Scientist: Which surface of the target, a putative quinol monooxygenase from Phenylobacterium, does this antibody Fv cover?

Colleague: A largely helical patch and its neighboring loops. The structures and binding effects are a model's predictions, presumably sensible but not measured.

Scientist: Here are the sequences, numbered sequentially along each chain, with HC for heavy and LC for light.

Target: MAVIGLAVLLPSAEGRDAVMKALRDAVPKFHAEAGCELYALHESGDEIVIIEKFTDTASLDLHASGEALKAMRRAMKGLVEVKRSEVLNPLPIGGDAGVL

Starting design: VH: DVQLQESGPSLVKPSQTLSLTCSVTGDPEKVTAWSWIRKFPGNRLEYMGYVSEYSSALYNPSLKSRISITRDTSKNQYYLDLNSVTTEDTATYYCANLNLDYWGQGTLVTVSA VL: DIVLTQSPATLSVTPGNSVSLSCRASQSVSNHLHWYQQKSHESPRLLIKFASQLESGIPSRFSGSGSGTDFTLSINSVETEDFGMYFCQQFNRFPFTFGGGTKLEIK

Co-folded model of the target and the binder:
């Protein structure tokens, strides 16, 4: 069963460029990870909103324990506040349009 | 760095439960998911399953009704219980992180009458 | 389950020569395959990750190639400390599985 993740990041004004660089470096590596079906960046005001989809729990757990994520967190250390970081349970309504 | 060490009995009788402990030292907060792997005589390796800090344990379907992997984070210990063992469960048992780049030294468990 | 078939089962080599070890998957695993070395009475040691990425601290004489179903571990100029077992492992789909191993031994 697919696993959906949500992360909301708030970079500092001075750190925003470095956070975006860290994301640009890391996101293609996340896309190459086993079971990564979606890792998509969005902006909402000053926040960066990330929507993630993984094939199963094992794929999410591999991502969460992986070197690419560790490297990204090191590059962002001190430059970003994590506002939310959650795994979501889908509530599919309306067929294909109701699922990620 | 992270160090892992398995402990538990080296001999278990058929039909009993095999219970092993993985003790983690060094920097245990570096790793969020912990696995058990076993190596049979004849060098066949089997991934048994894992437990993570945030999700339920996930088990190899071949072991699903017999296996339990649990944790006690206050002690930095992770446990394997394998129920109803037979001589075919004789193996060297390893704990490791989910990415399998940190391994314990392994412990041989013999199942014999 | 994804079956990994390693060949040959045993490979005899004179130190200084180069060798290649094969791992074939029963279905595509993309590049989601690791290689491990295991010497007698030791734990497995990660050598190559994601089919071709050399793990930190592993000598450059080790290399990996392939994707999909066919993978190769190469050892250029084998040294005496390289003898032992070699395993491939897929992490593309749970349950994760290992190959049957190749024993590298002195000729």
């Amino acid at each position: 069963m697919a696993v959906i993740g949500l992360a909301v990041l708030l970079p500092s004004a001075e750190g925003r460029d470095a956070v975006m660089k860290a994301l640009r470096d890391a996101v293609p590596k996340f896309h190459a990870e086993a079971g990564c079906e979606l890792y998509a960046l969005h902006e909402s005001g000053d926040e960066i909103v990330i929507i993630e989809k993984f094939t199963d729990t094992a794929s999410l757990d591999l991502h969460a324990s992986g070197e690419a994520l560790k490297a990204m967190r090191r590059a962002m250390k001190g430059l970003v506040e994590v506002k939310r970081s959650e795994v979501l349970n889908p509530l599919p309504i309306g067929g294909d349009a109701g699922v990620l | 760095d992270v160090q892992l060490q398995e402990s538990g009995p080296s001999l278990v009788k058929p039909s009993q439960t095999l219970s092993l402990t993985c003790s983690v030292t060094g920097d245990p907060e570096k790793v969020t998911a912990w696995s058990w792997i076993r190596k049979f005589p004849g060098n066949r390796l089997e991934y048994m399953g894992y437990v993570s800090e945030y999700s339920s344990a996930l088990y190899n379907p071949s072991l699903k009704s017999r296996i339990s992997i649990t944790r006690d984070t206050s002690k930095n210990q992770y446990y394997l219980d394998l129920n109803s063992v037979t001589t075919e469960d004789t193996a060297t048992y390893y704990c490791a992180n989910l990415n399998l780049d940190y391994w314990g030294q392994g412990t041989l468990v013999t199942v014999s009458a | 389950d994804i079956v990994l078939t390693q060949s040959p089962a045993t490979l005899s080599v004179t130190p200084g020569n180069s060798v290649s070890l094969s791992c074939r998957a029963s279905q595509s695993v993309s590049n989601h395959l690791h290689w491990y070395q295991q010497k007698s009475h030791e734990s497995p040691r990660l050598l190559i990750k994601f089919a071709s990425q050399l793990e930190s601290g592993i000598p450059s004489r080790f290399s990996g190639s392939g994707s999909g179903t066919d993978f190769t571990l190469s050892i250029n100029s084998v040294e005496t400390e390289d003898f032992g077992m070699y395993f491939c492992q897929q992490f593309n789909r749970f349950p994760f599985t290992f190959g049957g191993g190749t024993k590298l031994e002195i000729k």

What does LC Phe96Asp do in CDR-L3?

Colleague: It is expected to hurt. The ring rests on target Ala58 and Leu62, and with aspartate the complex cannot be placed reliably. A charge probably suits this nonpolar spot poorly.

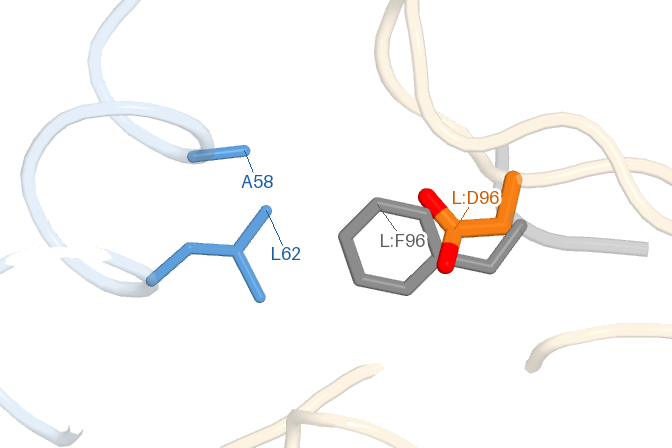
LC Phe96Asp beside target Ala58 and Leu62, with the old side chain gray, the new one orange and target residues blue. The close-ups each come from a single predicted structure, whose polar contacts are dashed; the text counts only contacts that most of the models share.

Scientist: And HC Ser52Gln, in CDR-H2?

Colleague: This too should hurt. Serine only grazes target Asp61, and glutamine leaves the binding geometry uncertain. Perhaps the longer side chain lacks room.

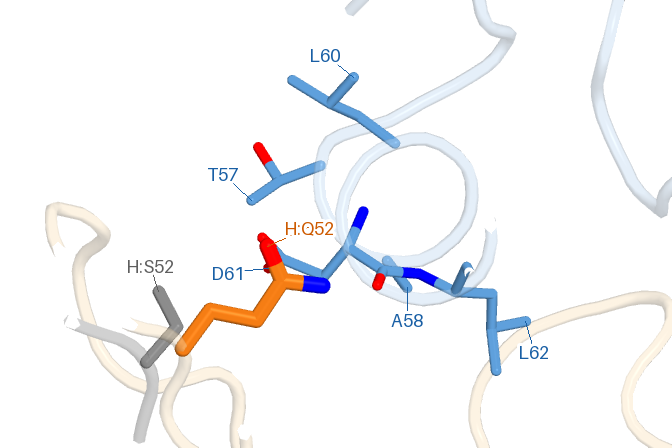
HC Ser52Gln overlaid on the parent pose, near target Ala58, Asp61 and Leu62.

Scientist: What about HC Tyr50Gly in the same loop?

Colleague: Expect it to hurt. Tyrosine lies against target Ala58 and Asp61, hydrogen bonding to the former's backbone and to the latter. Glycine has no side chain for either job, and no dependable pose emerges.

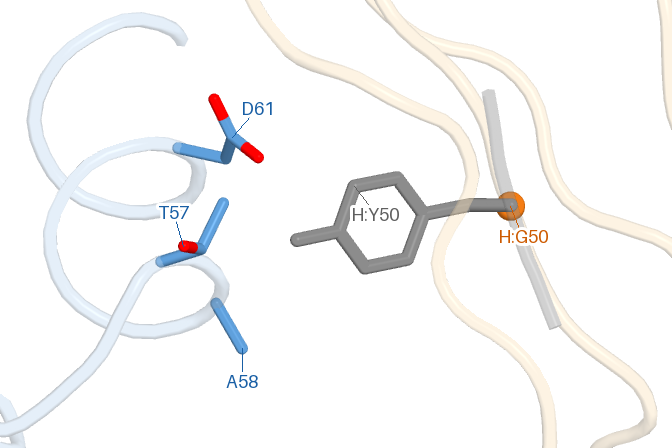
HC Tyr50Gly overlaid on the parent pose, near target Thr57, Ala58 and Asp61.

Scientist: How does LC Phe91Ser fare in CDR-L3?

Colleague: It is predicted to hurt. Phenylalanine spans target Ala34 and Leu62. Small, polar serine presumably cannot fill that space, and the docking becomes doubtful.

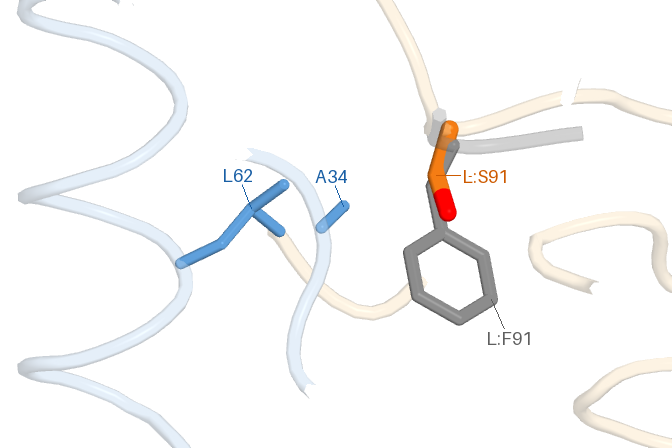
LC Phe91Ser beside target Ala34 and Leu62.

Scientist: Suppose that loop gets LC Asn92Tyr/Phe94Leu.

Colleague: The pair is expected to hurt. Asn92 brushes target Ala34, while Phe94 leans on target Ala58. The candidate has no trustworthy pose, and either added bulk or the lost ring could be responsible.

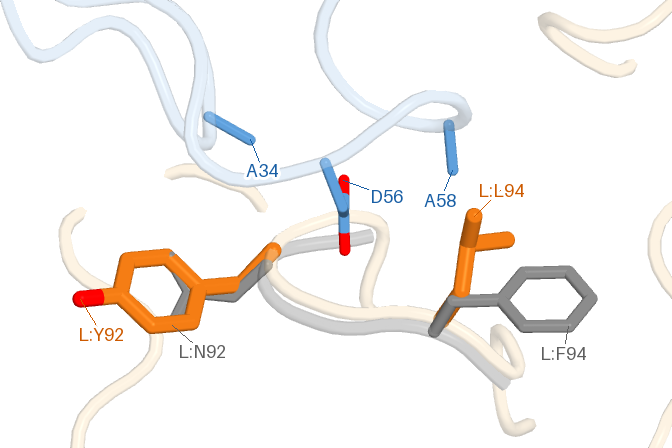
LC Asn92Tyr/Phe94Leu overlaid on the parent pose, near target Ala34, Asp56 and Ala58.

Scientist: What happens with LC His32Phe, in CDR-L1?

Colleague: That is expected to help, and it becomes the parent sequence. Histidine hydrogen bonds to the backbone of target Ala32 and Ala34 and touches Glu33 and Ala34. Phenylalanine gives up those bonds but lies across all three residues, although LC Phe91 loses contact with target Leu62. Nonpolar coverage seems worth more here than the bonds.

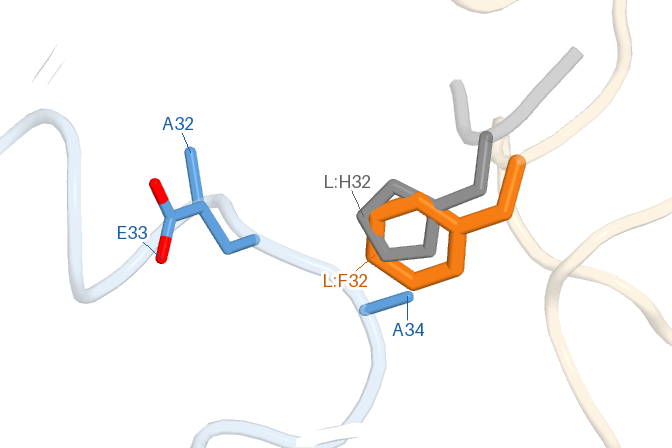
LC His32Phe beside target Ala32, Glu33 and Ala34.

Scientist: And HC Pro28Thr, in CDR-H1?

Colleague: The predicted effect is about neutral. Neither residue keeps hold of the target, so proline stays.

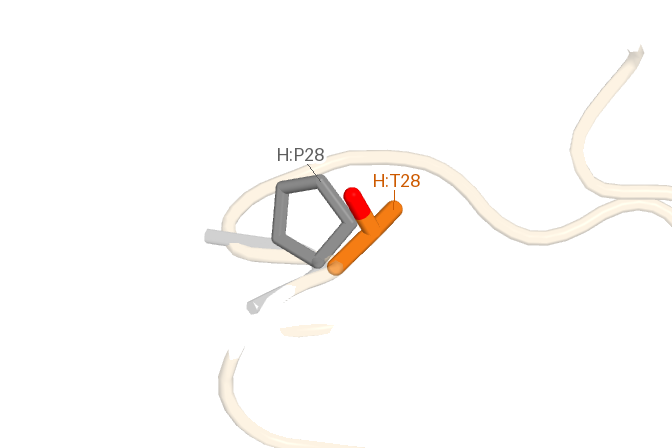
HC Pro28Thr, with no target residue close enough to draw.

Scientist: Take HC Thr32Ile/LC Phe32Ile, one edit in each CDR1.

Colleague: Together they should hurt. Isoleucine can reproduce neither threonine's hydrogen bond to target Ser65 nor the flat ring over target Ala32 to Ala34. The pose becomes unreliable, and the two effects cannot be separated.

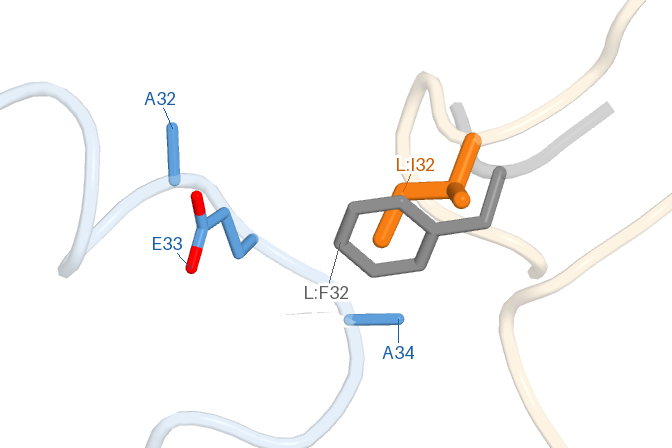
LC Phe32Ile beside target Ala32, Glu33 and Ala34.

Scientist: How about HC Val31Trp/LC Phe94Tyr, in CDR-H1 and CDR-L3?

Colleague: This candidate is expected to help and takes over as the parent sequence. Tyrosine keeps the contact with target Ala58, LC Phe96 loses its own, and neither residue at HC 31 touches the target consistently. These contacts do not explain the gain.

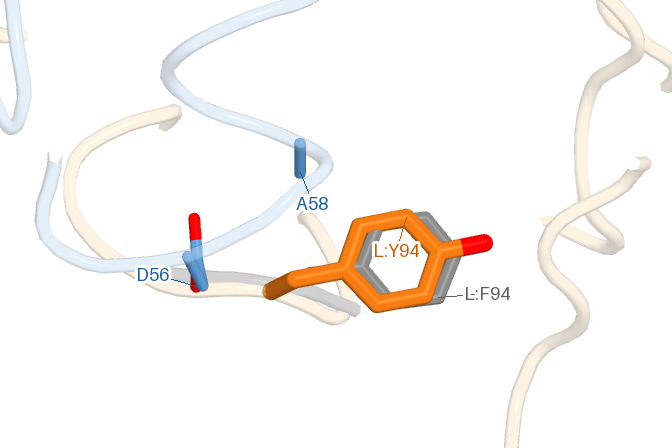
LC Phe94Tyr near target Asp56 and Ala58.

Scientist: What of HC Ser52Ala/HC Leu58Val/LC Phe32Tyr?

Colleague: They are predicted to hurt badly. Alanine, like serine, hardly reaches target Asp61. The shorter valine, in CDR-H2, leaves target Ala58 and just skims Thr57. Tyrosine swaps packing on target Ala32 for a hydrogen bond to its backbone. Lost packing may matter, but no single edit can be blamed.

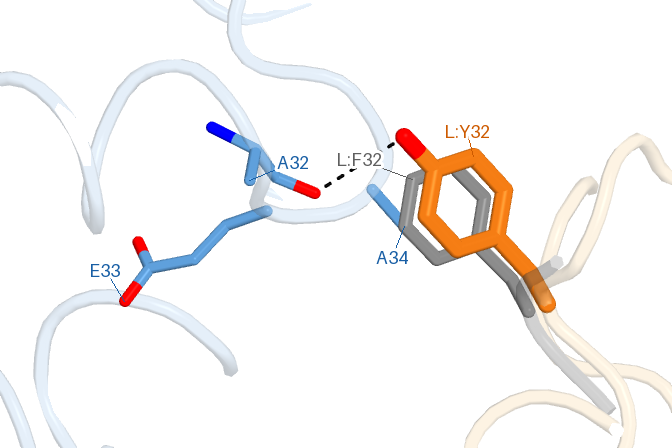
LC Phe32Tyr beside target Ala32, Glu33 and Ala34.

Scientist: And HC Tyr50Ile/LC Phe32Tyr/LC Phe91Tyr?

Colleague: Expect that to hurt a great deal, with no credible pose. Isoleucine cannot make Tyr50's hydrogen bond to target Asp61, and both rings near target Ala34 acquire hydroxyls. Any of these could contribute.

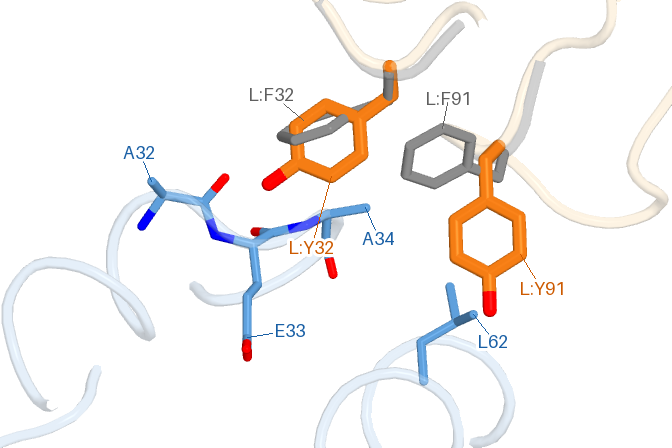
LC Phe32Tyr/Phe91Tyr overlaid on the parent pose, near target Ala32, Glu33, Ala34 and Leu62.

Scientist: What does HC Thr32Asp do?

Colleague: It is expected to help, so it joins the parent sequence. By now threonine makes only glancing contact with target Ser65. Aspartate forms a salt bridge with target Lys70, and that charge pairing likely explains the gain.

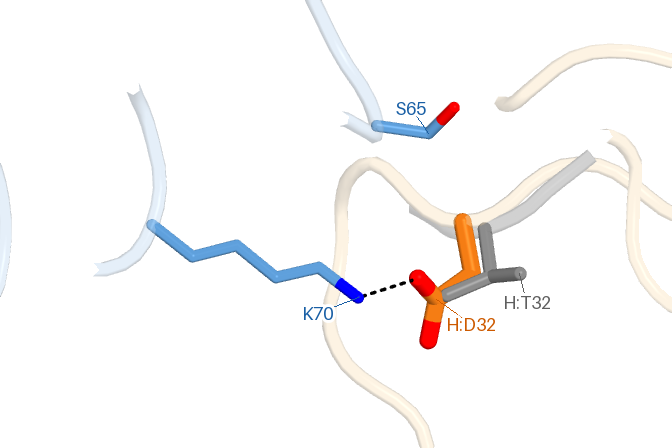
HC Thr32Asp near target Ser65 and Lys70.

Scientist: And LC Phe32Tyr by itself?

Colleague: Alone, it is predicted to hurt. Contact with target Glu33 and Ala34 persists, but a backbone hydrogen bond replaces the packing on Ala32. As with histidine, a polar bond here seems a poor substitute for nonpolar contact.

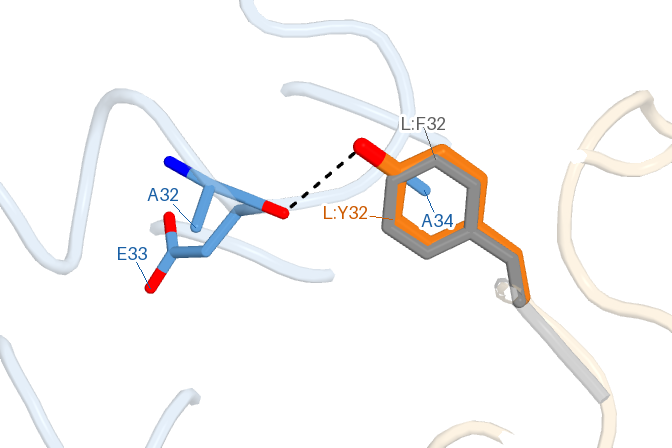
LC Phe32Tyr beside target Ala32, Glu33 and Ala34.

Scientist: What about LC Tyr94Lys?

Colleague: It should hurt severely. The ring on target Ala58 is gone, and the complex no longer settles convincingly. Despite target Asp56 nearby, a flexible, charged chain apparently cannot replace an aromatic face.

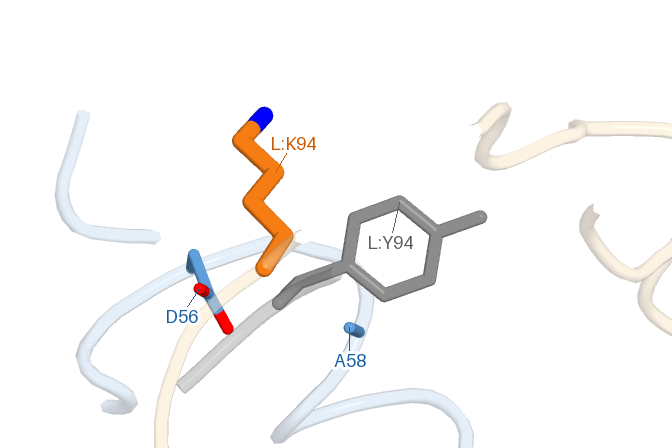
LC Tyr94Lys overlaid on the parent pose, near target Asp56 and Ala58.

Scientist: How does HC Glu29Asp/Ser55Thr/Asn99His do, with an edit in each heavy CDR?

Colleague: The trio is expected to help and is kept. Aspartate rests against target Lys70, as glutamate does. Threonine touches and hydrogen bonds to target Asp61, which serine no longer holds in the parent sequence. Asparagine bonds only to the backbone of target Ser65; histidine keeps that bond, adds others to Ser65 and the Leu62 backbone, and packs against both. The added contacts plausibly account for the gain, though their shares are unknown.

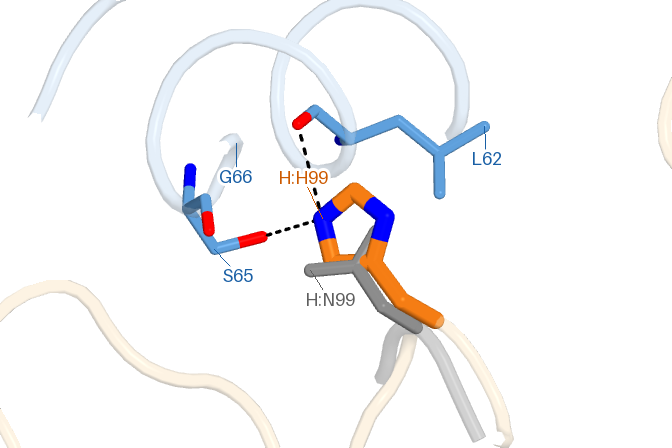
HC Asn99His beside target Leu62, Ser65 and Gly66.

Scientist: Which design is best overall?

Colleague: That last candidate, predicted to be far better than the start, with a confidently modelled interface. It carries HC Glu29Asp/Val31Trp/Thr32Asp/Ser55Thr/Asn99His and LC His32Phe/Phe94Tyr. Here HC Trp31 reaches target Arg73, and LC Phe96 again touches target Ala58.

Final design: VH: DVQLQESGPSLVKPSQTLSLTCSVTGDPDKWDAWSWIRKFPGNRLEYMGYVSEYTSALYNPSLKSRISITRDTSKNQYYLDLNSVTTEDTATYYCANLHLDYWGQGTLVTVSA VL: DIVLTQSPATLSVTPGNSVSLSCRASQSVSNFLHWYQQKSHESPRLLIKFASQLESGIPSRFSGSGSGTDFTLSINSVETEDFGMYFCQQFNRYPFTFGGGTKLEIK

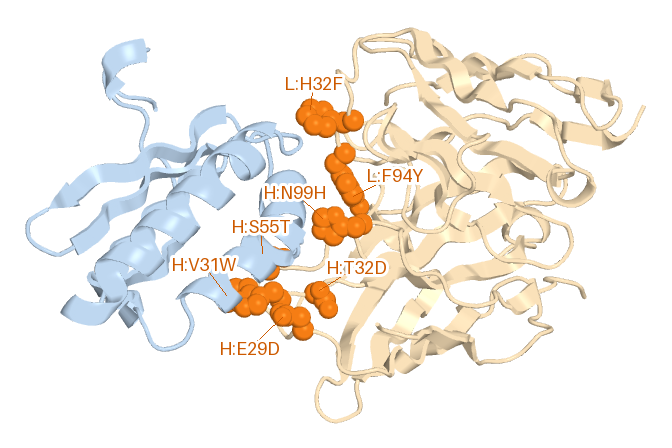
The final complex, target pale blue and binder pale orange, with side chains that differ from the start as orange spheres.

Scientist: So what does this target want from a binder?

Colleague: The predictions favor aromatic and nonpolar cover over its alanines and Leu62: phenylalanine at LC 32, 91 and 96, an aromatic ring at LC 94, and leucine at HC 58 and 98. Its polar residues suit matched partners: HC Tyr50 and Thr55 for target Asp61, HC His99 for target Ser65, and HC Asp32 for target Lys70. Support is less direct for residues never edited alone.

The predictions disfavor charges at LC 94 or 96, stripping the ring from HC 50 or LC 91, a long side chain like glutamine at HC 52, and polar rings at LC 32.